Researcher: The target is a stress-response A/B barrel domain-containing protein from Pseudomonadota.

Target sequence: MMQHVVMFRRLPHVVADPAREAALVERMRGLDREIDFIRAWRVSANELDRPICWDYLLEATFDDAAAVARYLPHPAHQALIAELKTYFEWVACDYTR

Starting minibinder: MSEKEFKEKFLEVMQEMADNGIDPSENAEVALDYFVKKFGLSEEEREELKERFEELYENVYRDNF

Predicted starting complex, target first:
Amino acid sequence: MMQHVVMFRRLPHVVADPAREAALVERMRGLDREIDFIRAWRVSANELDRPICWDYLLEATFDDAAAVARYLPHPAHQALIAELKTYFEWVACDYTR
Amino acid sequence: MSEKEFKEKFLEVMQEMADNGIDPSENAEVALDYFVKKFGLSEEEREELKERFEELYENVYRDNF
């Protein structure tokens, strides 16, 4: 199965707003309810104060690369991207397990 | 065509290609050809939107998580 792993880091120029961030993270956590072919979806906050650590981790599972290709343009995913891009940058790794 | 309408049609094409077993992420020109054919665009219209299409394609398939 295809694993989709993403790390998120707050953009440096964004003014801190814990309530806004909590709402954004909860919207991110809920995406699998809107996209029924996502097999697993978990968002975790970083817990250790180390300079190398990013702020959030997404761990997602799809059937294959084609399922990821369906997910990327999905309207619910695109709506989430539009909200997150103001506040976060991200890096990803996709691999088969 | 408005930016909103263009994005909606783009996402519709990507979804349809994927649903039909055509991986839209493999080749931007294949995706553009599919878009042009689906919406009956002229060659002139294709050339006019090509840069916008490629920019949105790169955003979705290269820059989005």
């Amino acid at each position: 199965m295809m694993q989709h792993v993403v790390m998120f880091r707050r953009l440096p120029h964004v003014v801190a707003d814990p309530a806004r961030e909590a709402a954004l993270v909860e919207r991110m956590r809920g995406l699998d309810r809107e996209i029924d072919f996502i097999r697993a979806w978990r968002v975790s906050a970083n817990e250790l104060d180390r300079p190398i650590c990013w702020d959030y981790l997404l761990e997602a599972t799809f059937d294959d690369a084609a399922a990821v290709a369906r997910y990327l343009p999905h309207p619910a995913h695109q709506a989430l991207i539009a909200e997150l891009k103001t506040y976060f940058e991200w890096v990803a790794c996709d691999y088969t397990r | 065509m408005s930016e909103k309408e263009f994005k909606e049609k783009f996402l519709e094409v990507m979804q349809e290609m994927a649903d039909n077993g055509i991986d839209p992420s493999e080749n931007a020109e294949v995706a553009l050809d599919y878009f042009v054919k689906k919406f009956g665009l002229s060659e002139e219209e294709r050339e006019e939107l090509k840069e916008r299409f490629e920019e949105l394609y790169e955003n979705v398939y290269r820059d989005n998580f």

Modeller: All structures and outcomes here are computed predictions; no binding has been measured.

Researcher: The first round is p.Phe65Pro, at the binder's C-terminus. Is binding diminished?

Modeller: No, it is predicted to be enhanced, and this becomes the reference. Proline gives up phenylalanine's reach to target Leu58, Leu80 and Leu84 but still touches Val6, Phe8, Ile81 and Trp90. Its backbone keeps hydrogen bonds to target Tyr71 and His77 and adds one to His4. The rigid ring may hold the chain end in position for these bonds.

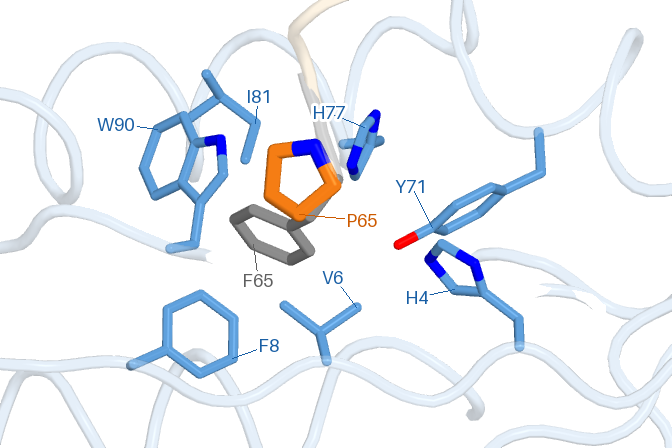
The p.Phe65Pro swap near target His4, Tyr71, His77 and Trp90, with the old side chain gray, the new one orange and target residues blue. Only one of the repeated predictions is pictured each time, with dashes for its possible hydrogen bonds; a bond that most other predictions lack is treated as absent in the text.

Researcher: Does p.Gln15Asn with p.Asn64Gln bring stronger binding?

Modeller: Yes, much stronger in the prediction, so both carry forward. In helix 1, Gln15 only grazed the target, whereas the shorter Asn15 meets target Pro73 and hydrogen-bonds to its backbone. In the tail, the longer Gln64 preserves a hydrogen bond to target Gln78 and also reaches Ile81. Either swap could be responsible.

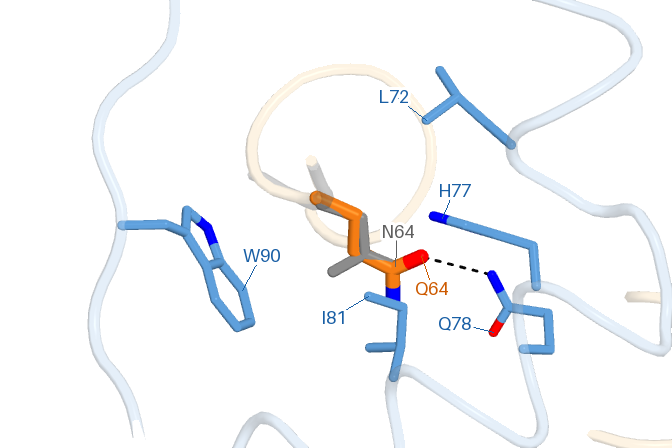
The p.Asn64Gln swap beside target Gln78 and Ile81.

Researcher: Is p.Val60Thr with p.Gln64Arg an upgrade?

Modeller: No, a large predicted downgrade, with no reliable binding arrangement. Val60, in helix 3, rested against target Leu72 and Pro73. Threonine may be too polar there, or arginine a poor replacement beside target Gln78 and Ile81.

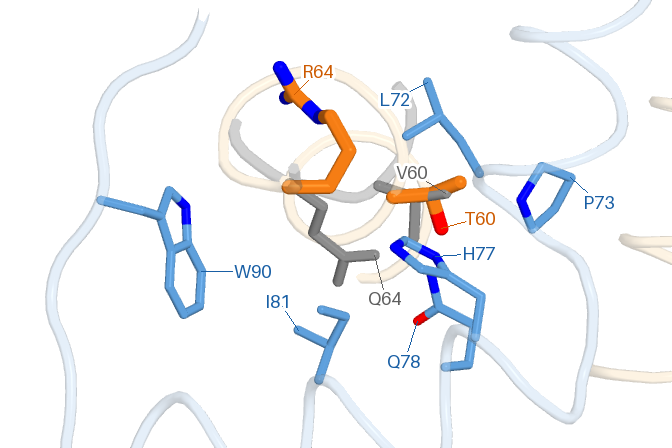
The p.Gln64Arg and p.Val60Thr swaps with target Leu72, Pro73, Gln78 and Ile81.

Researcher: Is binding diminished by p.Asn15Met with p.Pro65Ser?

Modeller: Yes, predicted binding falls sharply. Met15 touches target Pro73 and His74 but cannot replace asparagine's hydrogen bond. Ser65 loses target Phe8 and Ile81, along with the backbone bonds to His4 and His77. Both losses may matter.

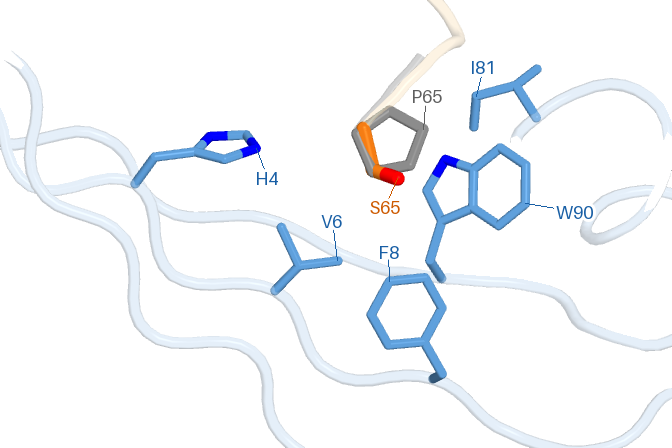
The p.Pro65Ser swap among target His4, Val6, Phe8, Ile81 and Trp90.

Researcher: Does p.Asp23Val, in the loop after helix 1, strengthen binding?

Modeller: No, modelled binding weakens greatly. Aspartate only brushed target Ala66 and Ala69, while valine settles against target Ala65 and Ala66, and other binder residues gain contacts too. The contacts don't explain the decline.

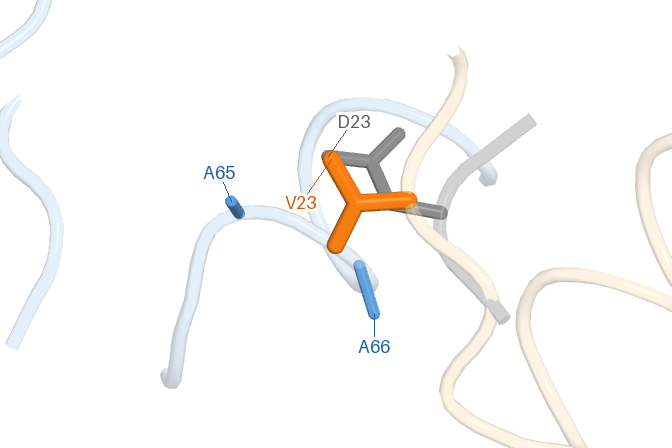
The p.Asp23Val swap by target Ala65 and Ala66, with the old binder overlaid on the new pose.

Researcher: Is p.Asn15Gly with p.Asp63Phe an upgrade?

Modeller: No, a steep computed downgrade. Gly15 makes no lasting target contact, so the bond to target Pro73 disappears, and glycine may also loosen the helix. Position 63, ending helix 3, keeps its backbone hydrogen bond to target Trp90.

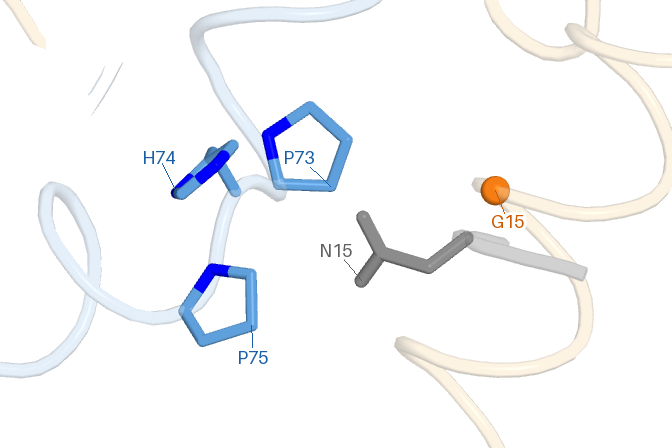
The p.Asn15Gly swap facing target Pro73, His74 and Pro75.

Researcher: Do p.Leu11Met and p.Gln64Ile diminish binding?

Modeller: Yes, heavily, according to the prediction. Met11, in helix 1, touches target Pro73 and Gln78 just as leucine did. Ile64 lies against target Leu72, His77 and Ile81 but cannot hydrogen-bond to Gln78. That bond may be worth more than the extra packing, though methionine could share the blame.

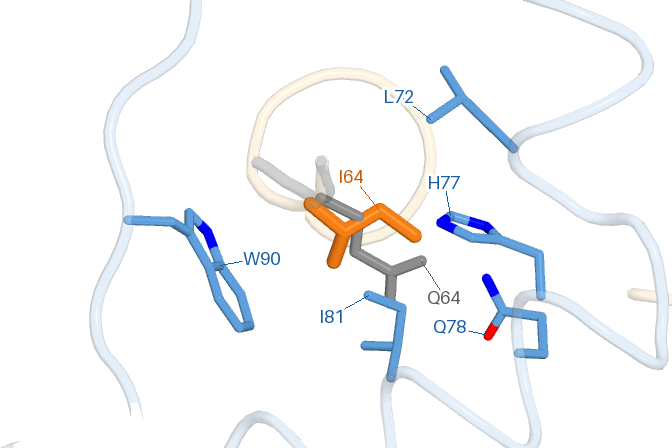
The p.Gln64Ile swap near target Leu72, His77, Gln78 and Ile81.

Researcher: Does p.Ala18Phe with p.Tyr61Phe bring stronger binding?

Modeller: Yes, stronger binding is predicted, making this the reference. In helix 1, Ala18 hardly reached target Arg70, while Phe18 spreads across Ala69, Arg70 and Pro73. In helix 3, position 61 sheds a hydroxyl and still touches target Pro73. The added nonpolar coverage plausibly helps, but the swaps aren't separated.

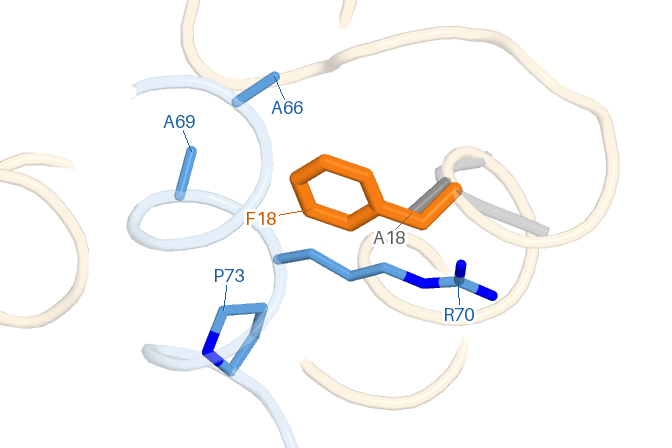
The p.Ala18Phe swap over target Ala69, Arg70 and Pro73.

Researcher: Is p.Asn15His with p.Phe61Asp an upgrade?

Modeller: No, a major predicted downgrade, and the binder's placement becomes uncertain. Both original residues engaged target Pro73. Histidine may not reproduce asparagine's hydrogen bond geometry, and aspartate brings charge where a nonpolar ring sat.

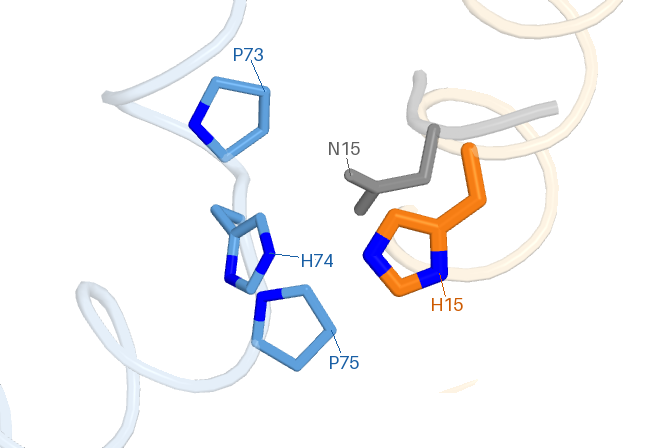
The p.Asn15His swap near target Pro73, His74 and Pro75, with the variant overlaid on the earlier pose.

Researcher: Is binding diminished in the p.Val60Phe variant?

Modeller: Yes, expected binding drops markedly. Phe60 keeps valine's contacts with target Leu72 and Pro73 and adds Gln78, but binder Phe61 moves from Pro73 to Leu72. The larger ring may crowd this part of the interface.

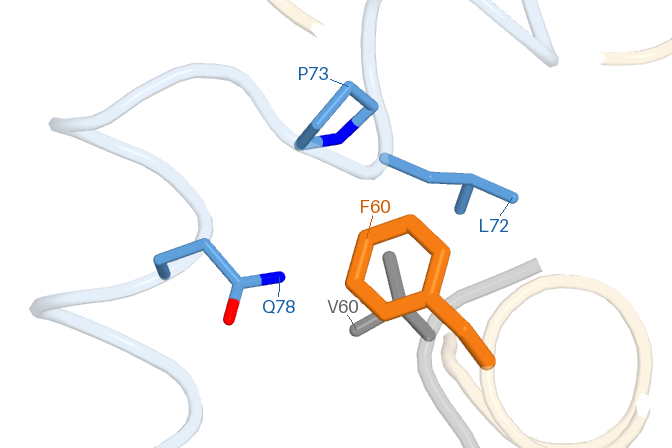
The p.Val60Phe swap against target Leu72, Pro73 and Gln78.

Researcher: Does p.Phe18Glu with p.Phe61Val strengthen binding?

Modeller: No, it is predicted to weaken substantially. Glu18 touches only target Arg70, forming no salt bridge, and binder Asp19 loses its own bridge to that arginine. Val61 leaves target Pro73 and merely skims Leu72. Removing both rings probably leaves Pro73 too exposed.

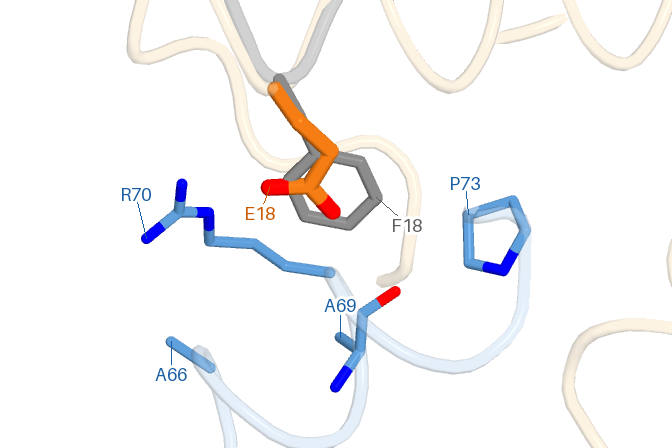
The p.Phe18Glu swap near target Ala69, Arg70 and Pro73.

Researcher: Is p.Phe18Asn with p.Asp63Ser an upgrade?

Modeller: No, more of a predicted sidegrade, so the reference stays. Asn18 loses target Pro73 but still touches Arg70 and hydrogen-bonds to Ala69's backbone, perhaps offsetting the missing ring and the loss of binder Asp19's salt bridge. Ser63 retains the backbone bond to target Trp90.

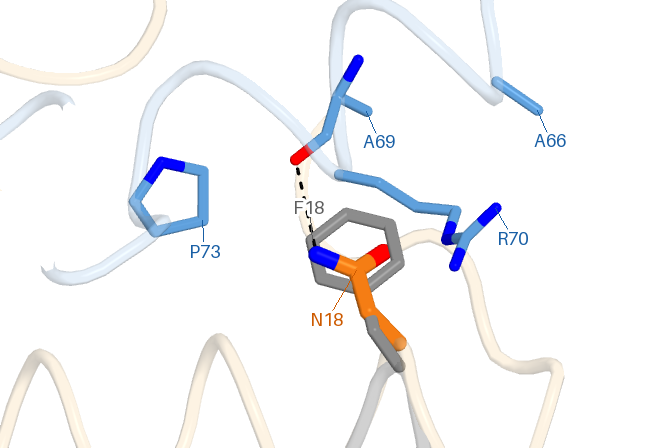
The p.Phe18Asn swap beside target Ala69, Arg70 and Pro73.

Researcher: Is binding diminished by p.Leu11Thr with p.Phe61Met?

Modeller: Yes, considerably, in the model. Thr11 trades target Pro73 and Gln78 for Pro75, while Met61 keeps Pro73 and adds Ala69 and Leu72. Losing leucine's nonpolar reach looks the likelier cause, though neither swap is isolated.

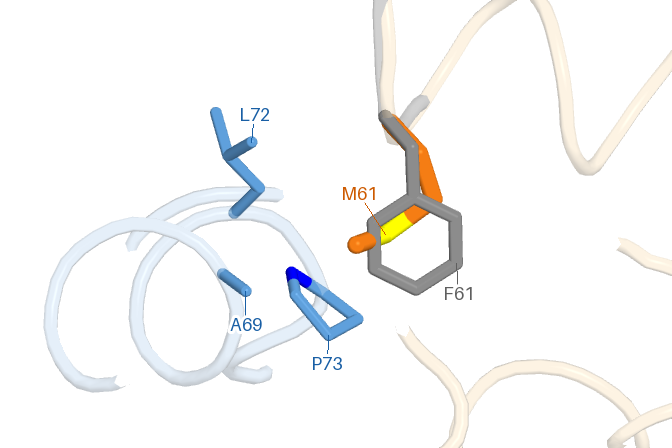
The p.Phe61Met swap with target Ala69, Leu72 and Pro73.

Researcher: Does p.Asp63Phe alone bring stronger binding?

Modeller: No, predicted binding roughly matches the reference, which stays. The bond to target Trp90 uses the binder's backbone, so the side chain seems to matter little. This points toward Gly15 as the problem in the earlier pairing, although the reference has changed since.

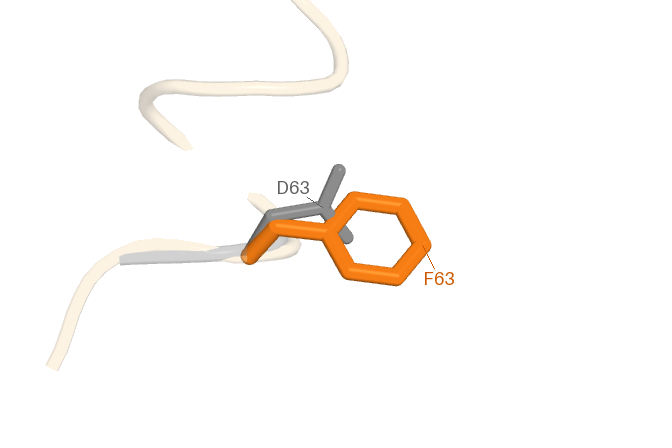
The p.Asp63Phe swap, with no target residue near enough to draw.

Researcher: Is p.Leu11Gln with p.Gln64Asn an upgrade?

Modeller: No, a large computed downgrade. Like threonine, Gln11 exchanges target Pro73 and Gln78 for Pro75. Asn64 still touches target Ile81 but loses the Gln78 hydrogen bond, and binder Asn15 loses its bond to Pro73. Asn64 did bond to Gln78 in the starting design, so length alone is unlikely to explain this.

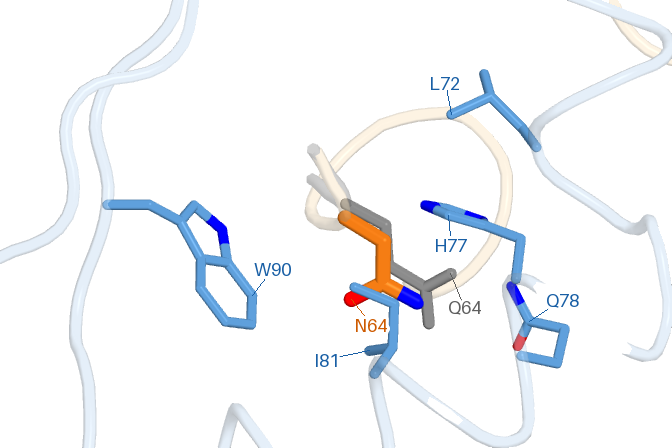
The p.Gln64Asn swap near target Gln78 and Ile81.

Researcher: Do p.Phe18Pro and p.Pro65Phe diminish binding?

Modeller: Yes, predicted binding is diminished. Pro18 loses target Ala69 and Pro73, keeping only Arg70, and may distort helix 1. Phe65 regains target Leu58, Leu80 and Leu84, yet the first round favored proline without those contacts. Both swaps may cost something.

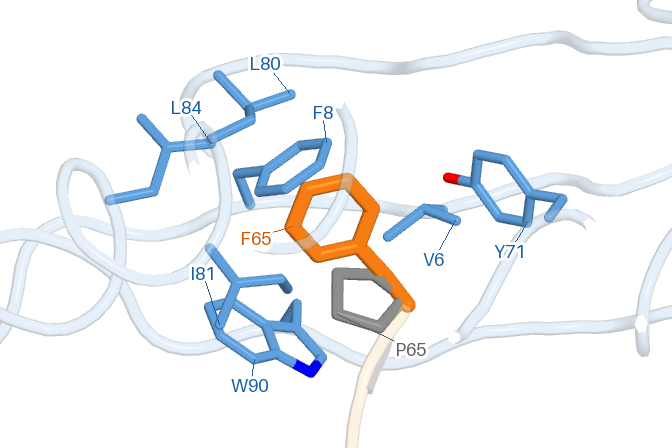
The p.Pro65Phe swap among target Val6, Phe8, Leu80, Leu84 and Trp90.

Researcher: Does p.Val60Leu with p.Phe61Asp strengthen binding?

Modeller: No, modelled binding is far weaker. Leu60 keeps target Leu72 and Pro73, but Asp61 leaves Pro73 and scarcely reaches Leu72. The binder shifts, with its Leu11 moving from target Pro73 and Gln78 to His74. Charge at 61 or bulk at 60 could be unseating it.

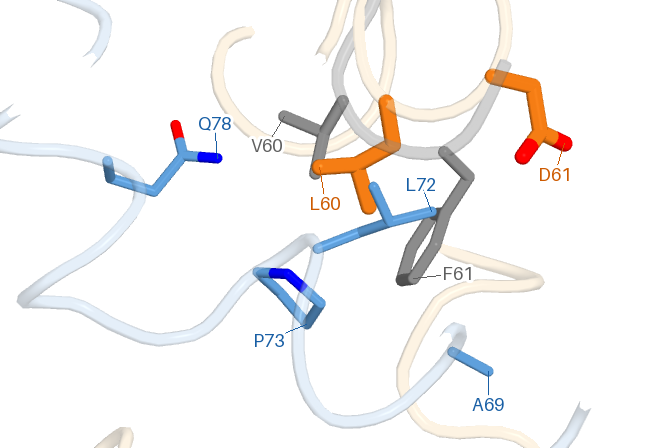
The p.Val60Leu and p.Phe61Asp swaps near target Leu72, Pro73 and Gln78.

Researcher: Is p.Phe18Tyr with p.Phe61Trp an upgrade?

Modeller: No, a pronounced predicted downgrade. Tyr18 hydrogen-bonds to target Arg70's backbone and touches His74, and Trp61 meets target Ala69 and Leu72, but both leave Pro73. Binder Asn15 loses its hydrogen bond and Asp19 its salt bridge. The bigger side chains may push helix 1 out of position.

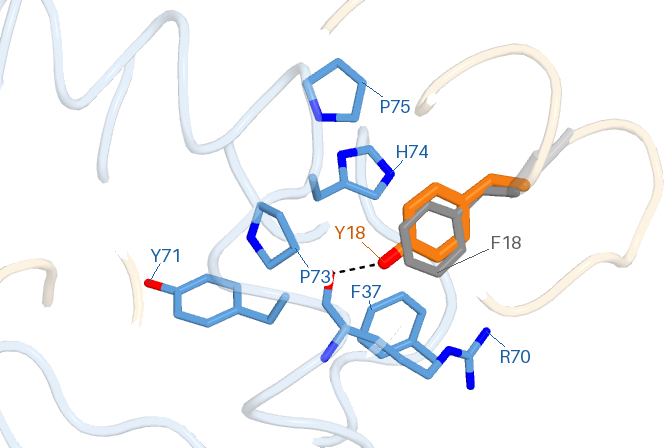
The p.Phe18Tyr swap near target Arg70, Pro73 and His74, with the old binder overlaid on the new pose.

Researcher: Which design is best overall?

Modeller: The one combining p.Gln15Asn, p.Ala18Phe, p.Tyr61Phe, p.Asn64Gln and p.Phe65Pro. It has a confidently modelled interface and far better predicted binding than the start.

Final sequence: MSEKEFKEKFLEVMNEMFDNGIDPSENAEVALDYFVKKFGLSEEEREELKERFEELYENVFRDQP

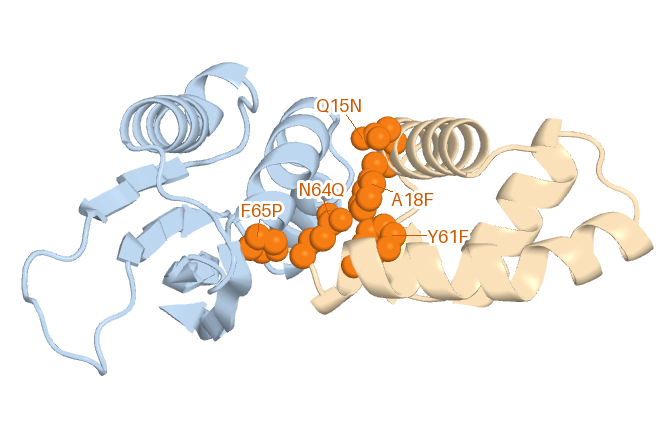
The final complex, with the target pale blue, the binder pale orange and side chains differing from the start as orange spheres.

Researcher: What does this target want from a binder?

Modeller: The predictions favor surrounding target Pro73 with well-fitted nonpolar side chains, namely binder Leu11, Met14, Phe18, Val60 and Phe61, while Asn15 hydrogen-bonds to its backbone. Position 18 may also accept asparagine. In the tail, they favor Gln64's amide for target Gln78, and proline at 65, nestled against target Val6, Phe8, Ile81 and Trp90 with its backbone bonded to Tyr71 and His77. Position 63 tolerates varied side chains.

They disfavor phenylalanine at 60 and valine at 23, despite the added contacts. On the less certain evidence of paired swaps, also avoid polar residues at 11, small or charged ones at 61, and replacements that sacrifice the hydrogen bonds at 15 and 64.